Client: What is the target, and where does the binder sit on it?

Consultant: It is uL23, a protein of the large ribosomal subunit, from a Deltaproteobacteria bacterium. The site combines a largely hydrophobic surface with exposed backbone and a few acidic side chains.

Client: The target sequence is: MSEKFTDIIEAPVITEKGTVMRQEGNWYLFRVSKHANKIELRRAIENLFGVHVLEVRTMRVKGKKKHYGNHEYRTSGWKKAMVKLREGETIEVFEGV

The starting binder, with 63 residues, is: PSREEVLRLLREAAEELARKYRAEGYSEEEIKFRIYKDVFAKYPSYVKQYRRALLEIIEEVLQ

A model of the two together, with the target as the first chain:
């Protein structure tokens, strides 16, 4: 059962814009399972990190175009989640940067 | 078990996972995240009880 939470939240998304979003709005960005809905994402984050989630937003990120010989193809996309935490709460795994 | 015993167990797990993930070529940020998830999956009650201490342990292990 606990494996499902850890499978749903795949990796942090660390970018310059993401750092600003954390500092100014308490938004945390993750790569997540393509199959997870917002309810599952909220539960996974709250259980994994012991925080209260105010809002979850999701978006699909398109894969990149690449070439293999003369063939053009697109890599697999992924799902990004933006998770807003209650004021004063943080996910410290990101803070070591 | 005592706090010291639990933290020793968490540290041993984190050290093993750090060696594993460094060998696989992950970035430091991703390694921290993956160690946390794997320790949580193995010891959910201990992690919930000592979350801050575990995060400090992971930082120390990766330095």
């Amino acid at each position: 059962m606990s494996e499902k939470f850890t499978d749903i939240i795949e990796a942090p998304v660390i970018t310059e814009k993401g750092t600003v979003m954390r500092q100014e709005g308490n938004w945390y960005l993750f790569r997540v399972s393509k199959h997870a809905n917002k309810i599952e994402l909220r539960r996974a984050i709250e259980n994994l990190f012991g925080v209260h989630v105010l809002e979850v937003r999701t978006m699909r990120v398109k894969g990149k175009k690449k070439h293999y010989g003369n063939h053009e193809y697109r890599t697999s996309g992924w799902k990004k989640a933006m998770v807003k935490l209650r004021e004063g709460e943080t996910i410290e795994v990101f803070e070591g940067v | 078990p005592s706090r010291e015993e639990v933290l020793r167990l968490l540290r041993e797990a984190a050290e093993e996972l750090a060696r594993k993930y460094r060998a696989e070529g992950y970035s430091e940020e991703e390694i921290k995240f993956r160690i946390y998830k794997d320790v949580f999956a193995k010891y959910p009650s201990y992690v919930k009880q000592y979350r801050r201490a575990l995060l400090e342990i992971i930082e120390e292990v990766l330095q």

What do your answers rest on?

Consultant: All structures and binding outcomes here are computed, with no experimental measurements behind them. Each mutant is made from the best design so far, the baseline, and compared with it.

Client: In the binder's second helix, E29 touches target V97, F40 touches target N47 and L48, and F33 covers target I9 through P12, F30, F49 and V93. Do E29I, F33L and F40L together make a better binder?

Consultant: No, the prediction is a worse one. I29 adds target P12 and V93, but L33 loses I9, E10 and F30, and L40 loses N47. Binder K37 also drops its hydrogen bond to target E10. Shrinking both aromatics may cost too much coverage, though no single swap can be blamed.

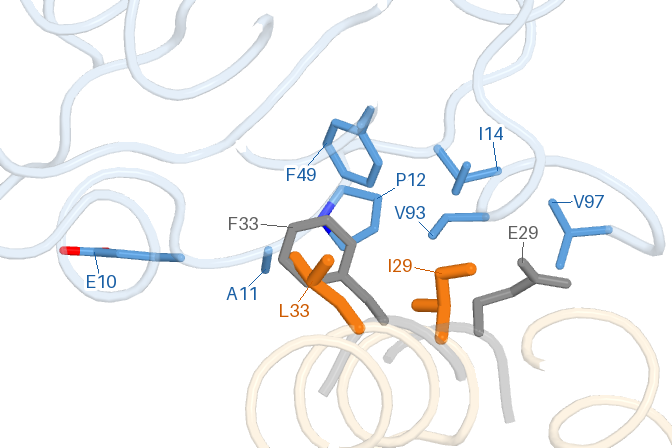
F33L and E29I near target P12, F49, V93 and V97, with old side chains gray, new ones orange and target residues blue. These views use one predicted model apiece and draw its polar contacts as dashes; the text follows the consensus of the predictions, so the two can differ.

Client: What happens to affinity with E29L alone, replacing the glutamate beside target V97?

Consultant: Predicted affinity rises, so this becomes the baseline. L29 reaches target P12, I14, V93 and V97, a nonpolar patch that probably suits a hydrocarbon better than a charge. Binder K32 and R51 gain hydrogen bonds to the backbone of target V93 and L48, respectively.

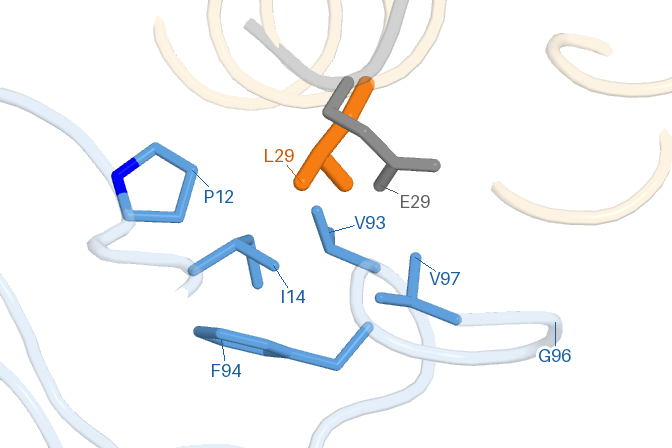
E29L among target P12, I14, V93 and V97.

Client: Besides F33's broad contact, binder Y36 touches target L48 and F49 and hydrogen-bonds to L48's backbone, while binder L55, in the fourth helix, touches target E92. Is the F33E, Y36M, L55G mutant predicted to bind more strongly?

Consultant: No, it appears to bind far more weakly, with no reliable placement on the target. Burying a charge, removing a hydroxyl and putting glycine in a helix could each contribute.

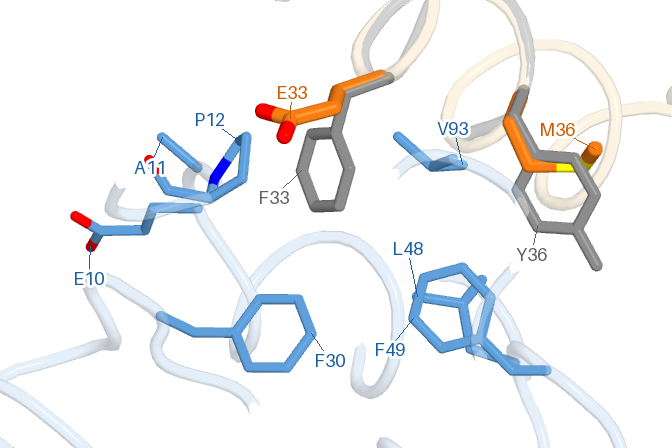
F33E and Y36M overlaid on the earlier design's pose, near target P12, F30, L48 and F49.

Client: Binder A41, in the second helix, only grazes target T6. Hypothetically, would A41N make binding worse or better?

Consultant: Neither, by the prediction, so the baseline stays. N41 also just brushes T6. Binder F40 gains target F5 and T6 while binder K37 loses its side-chain contact with T6, perhaps an even trade.

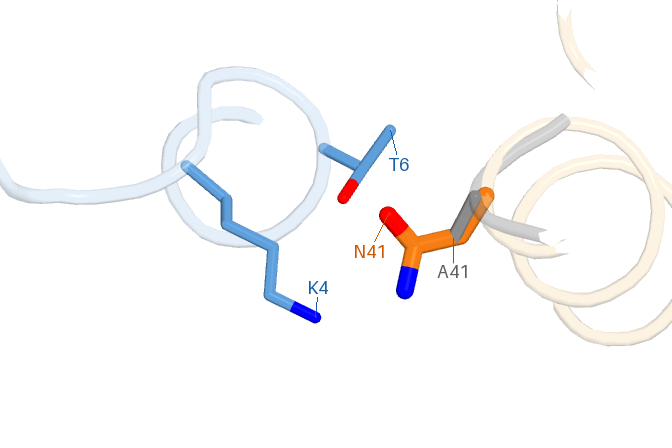
A41N beside target K4 and T6.

Client: Binder K32 hydrogen-bonds to target V93's backbone, F33 lies against the surface around target P12, and binder K48, in the third helix, skims target N47. Do K32R, F33I and K48Q bring about stronger binding?

Consultant: No, predicted binding weakens greatly. R32 bonds to the backbone of target V93 and F94, and Q48 still skims N47. But I33 touches only target P12, V93 and F94, and binder L29 loses P12 and V93. Disrupted hydrophobic packing is a plausible cause, without implicating one swap.

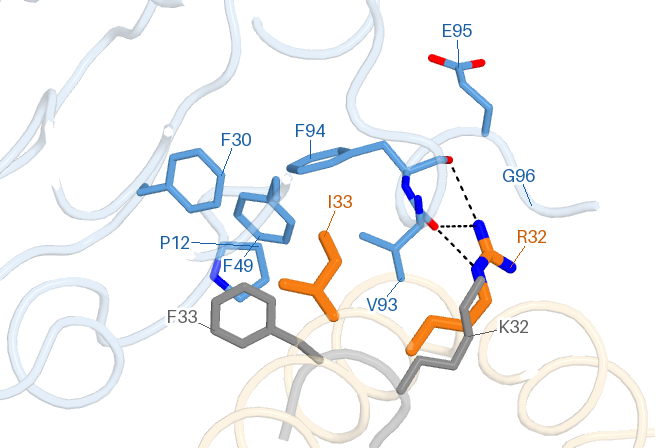
F33I and K32R near target P12, F49, V93 and F94.

Client: Take K32Q, A41N and K48I, at binder positions that meet target V93, T6 and N47, respectively. Is that mutant worse than the baseline?

Consultant: Yes, it is predicted to be far worse. N41 hydrogen-bonds to T6, but neither Q32 nor I48 holds a lasting contact. Since A41N alone is neutral, suspicion falls on losing one or both lysines.

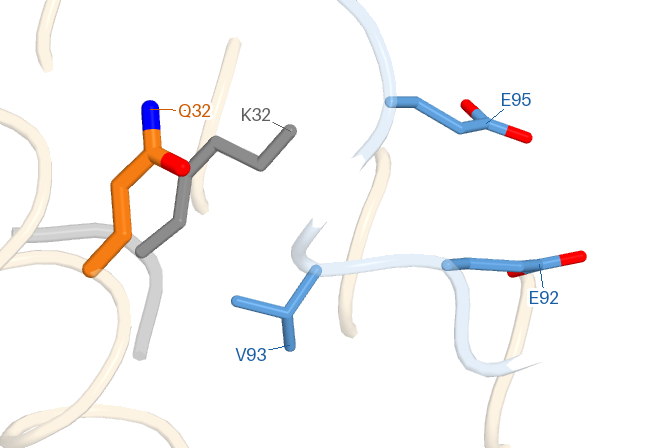
K32Q near target E92, V93 and E95.

Client: Binder F33 rests against target A11, P12, F30, F49 and their neighbors. Does F33H make a better binder?

Consultant: No, a far worse one in the prediction, which finds no dependable binding arrangement. Histidine keeps a ring, but its polar nitrogens probably fit poorly against this hydrophobic surface.

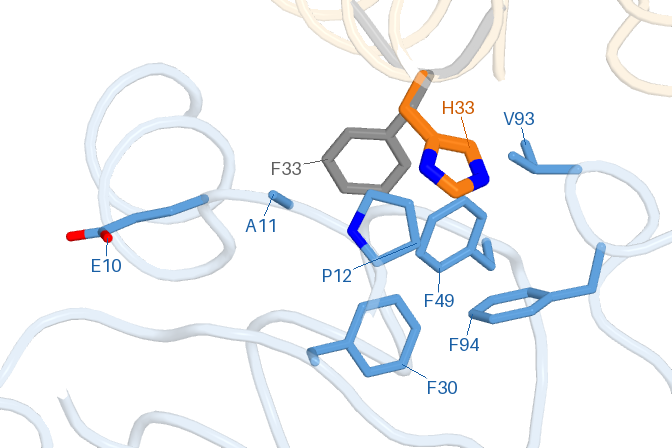
F33H overlaid on the earlier design's pose, near target A11, P12, F30 and F49.

Client: Binder L55 touches only target E92. What happens to affinity with L55F?

Consultant: Computed affinity rises, and L55F joins E29L in the baseline. The ring keeps E92 and reaches target F49 and V93, likely covering hydrophobic surface that leucine leaves open. Binder R52 also gains a salt bridge to target E95.

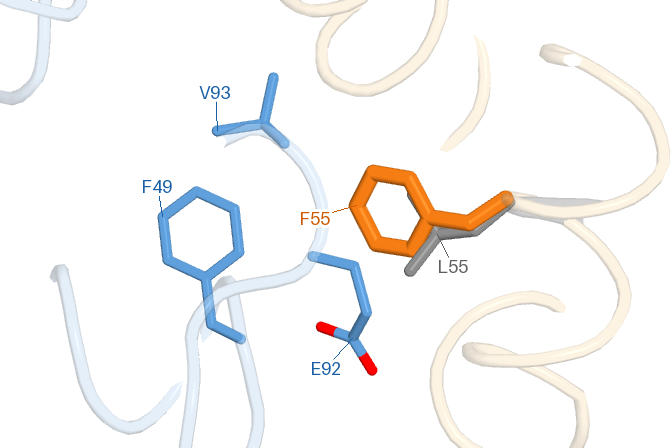
L55F beside target F49, E92 and V93.

Client: In the binder's second helix, E30 has no lasting contact, F33 spans target I9 through P12, F30 and V93, and A41 grazes target T6. Is the E30L, F33L, A41N mutant predicted to bind more strongly?

Consultant: Yes, it appears to, and all three swaps carry forward. L30 meets target A11, L33 sits against A11, P12 and F49, and N41 hydrogen-bonds to T6. The paired leucines may share the job of covering this surface, but the credit belongs to the combination. F33L also appears in a weaker mutant, so context may matter.

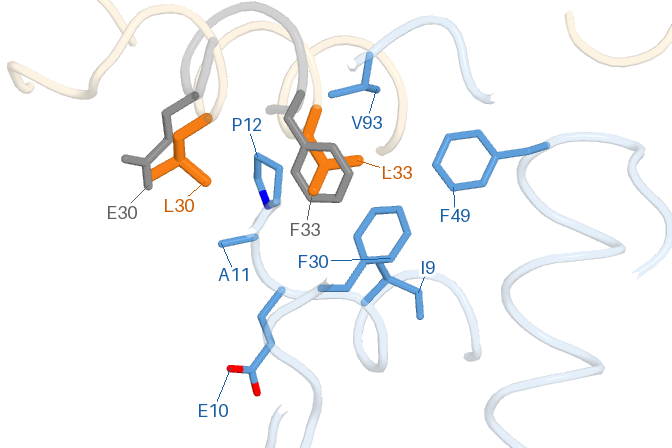
F33L and E30L near target A11, P12, F30 and F49.

Client: Binder K32 lies along target V93 and bonds to its backbone. Would K32M make binding worse or better?

Consultant: Much worse, as modelled. M32 still touches V93 but cannot donate that hydrogen bond. Binder R51 loses its bond to target F49's backbone, and binder R52 its salt bridge to target E95. Lysine's charged tip seems to help hold this edge in place.

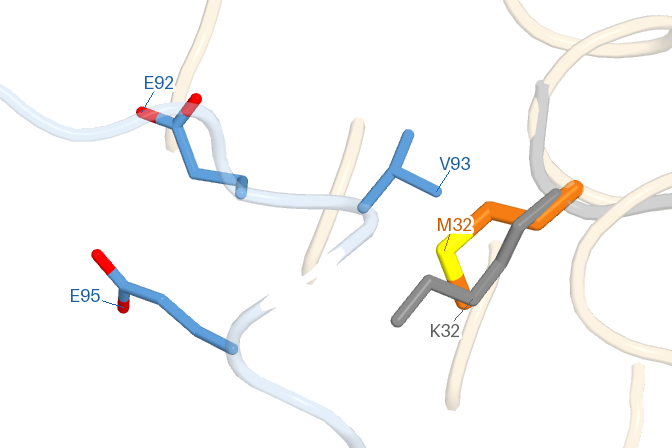
K32M near target E92, V93 and E95.

Client: Binder K42, in the second helix, has no consistent target contact. Does K42D bring about stronger binding?

Consultant: No, predicted binding weakens sharply, and the binder has no trustworthy placement. The contacts don't explain this. Reversing the charge or introducing aspartate, a poor helix former, might unsettle the binder itself.

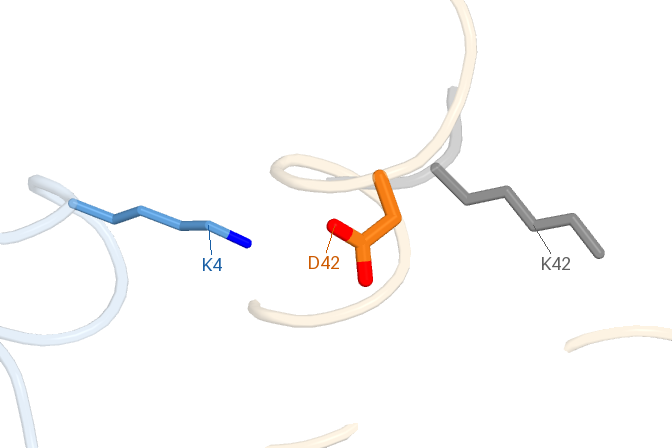
K42D overlaid on the earlier design's pose, with target K4.

Client: Binder F40 contacts target F5, T6 and L48. Is the F40W mutant worse than the baseline?

Consultant: No, they are predicted to be comparable, and F40 stays. W40 keeps T6 and L48 but loses F5, while binder K37 loses target L48. There seems to be room for a larger ring, but no benefit.

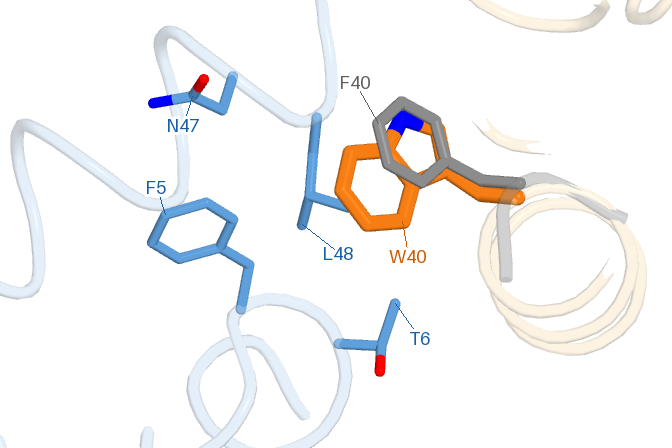
F40W near target F5, T6, N47 and L48.

Client: Back at binder K32, with its hydrogen bond to target V93's backbone, does K32A make a better binder?

Consultant: No, the prediction is a far worse one. A32 scarcely reaches V93, and the salt bridge from binder R52 to target E95 disappears. Taken with methionine, this suggests that the position needs both reach and a charged hydrogen-bond donor.

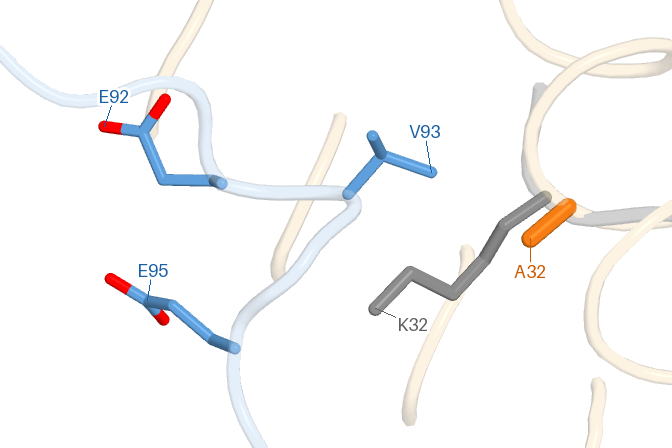
K32A near target E92, V93 and E95.

Client: Binder L29 nestles among target P12, I14, V93 and V97. What happens to affinity with L29F?

Consultant: Predicted affinity holds steady, so leucine stays. F29 keeps I14 and V97 but loses P12 and V93. Its larger hydrophobic face may make up for the narrower reach.

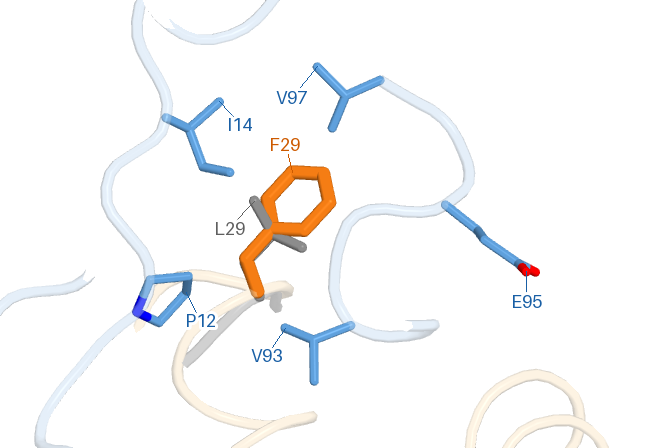
L29F near target P12, I14, V93 and V97.

Client: Binder Y36 lies against target L48 and F49, hydrogen-bonding to L48's backbone. Is the Y36V mutant predicted to bind more strongly?

Consultant: No, it appears to bind far more weakly. V36 touches only L48, without the hydrogen bond. Binder K32, R51 and R52 also lose polar links to target V93, F49 and E95, respectively. Tyrosine probably anchors the region, though the roles of its ring and hydroxyl can't be separated here.

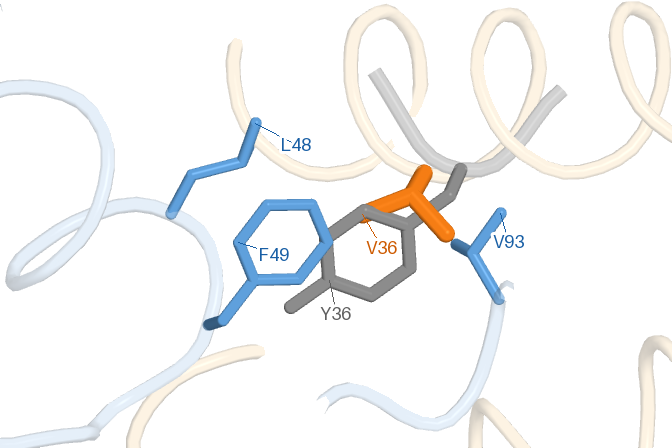
Y36V near target L48, F49 and V93.

Client: Binder N41 touches and hydrogen-bonds to target T6. Would N41S make binding worse or better?

Consultant: Neither, according to the prediction, so N41 stays. S41 only brushes T6, and binder E59 comes near the like-charged target E95. The hydrogen bond appears dispensable, in keeping with the neutral result for A41N alone.

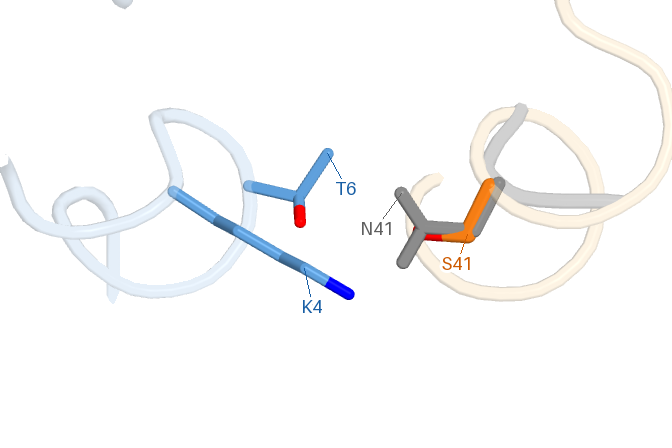
N41S beside target K4 and T6.

Client: Which design is best overall?

Consultant: The one carrying E29L, E30L, F33L, A41N and L55F. It is predicted to bind far better than the start, with a confidently modelled interface.

Its sequence is: PSREEVLRLLREAAEELARKYRAEGYSELLIKLRIYKDVFNKYPSYVKQYRRALFEIIEEVLQ

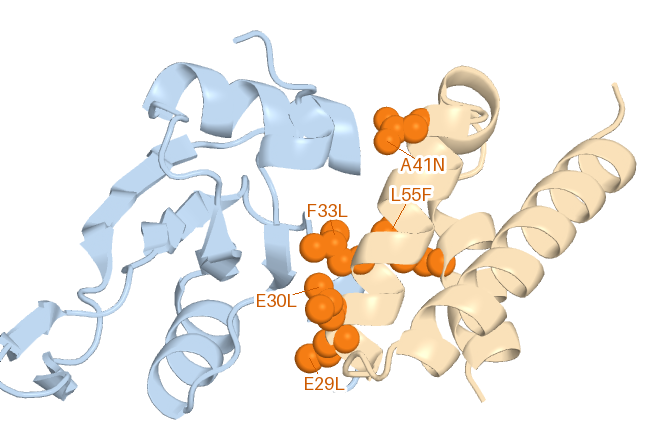
The whole final complex, with the target pale blue, the binder pale orange and side chains that differ from the start as orange spheres.

Client: What does this target want from a binder?

Consultant: The predictions favor hydrophobic coverage secured by hydrogen bonds to the target's backbone. Binder position 29 suits leucine or phenylalanine near target I14 and V97. Position 33 suits phenylalanine, or leucine in combination with L30 and N41, over target A11 and P12. Position 55 favors phenylalanine against target F49 and V93, and position 40 accepts either phenylalanine or tryptophan by target T6 and L48.

Among polar contacts, they favor binder K32 bonding to target V93 and binder Y36 to target L48. Binder K37 and R51 add backbone bonds, and R52 pairs with target E92 and E95, though those three are never swapped. Binder position 41 tolerates several small side chains.

What they disfavor is a polar residue at binder position 33, an uncharged one at 32, a small one like valine at 36, and aspartate at 42, even though K42 holds no lasting contact with the target.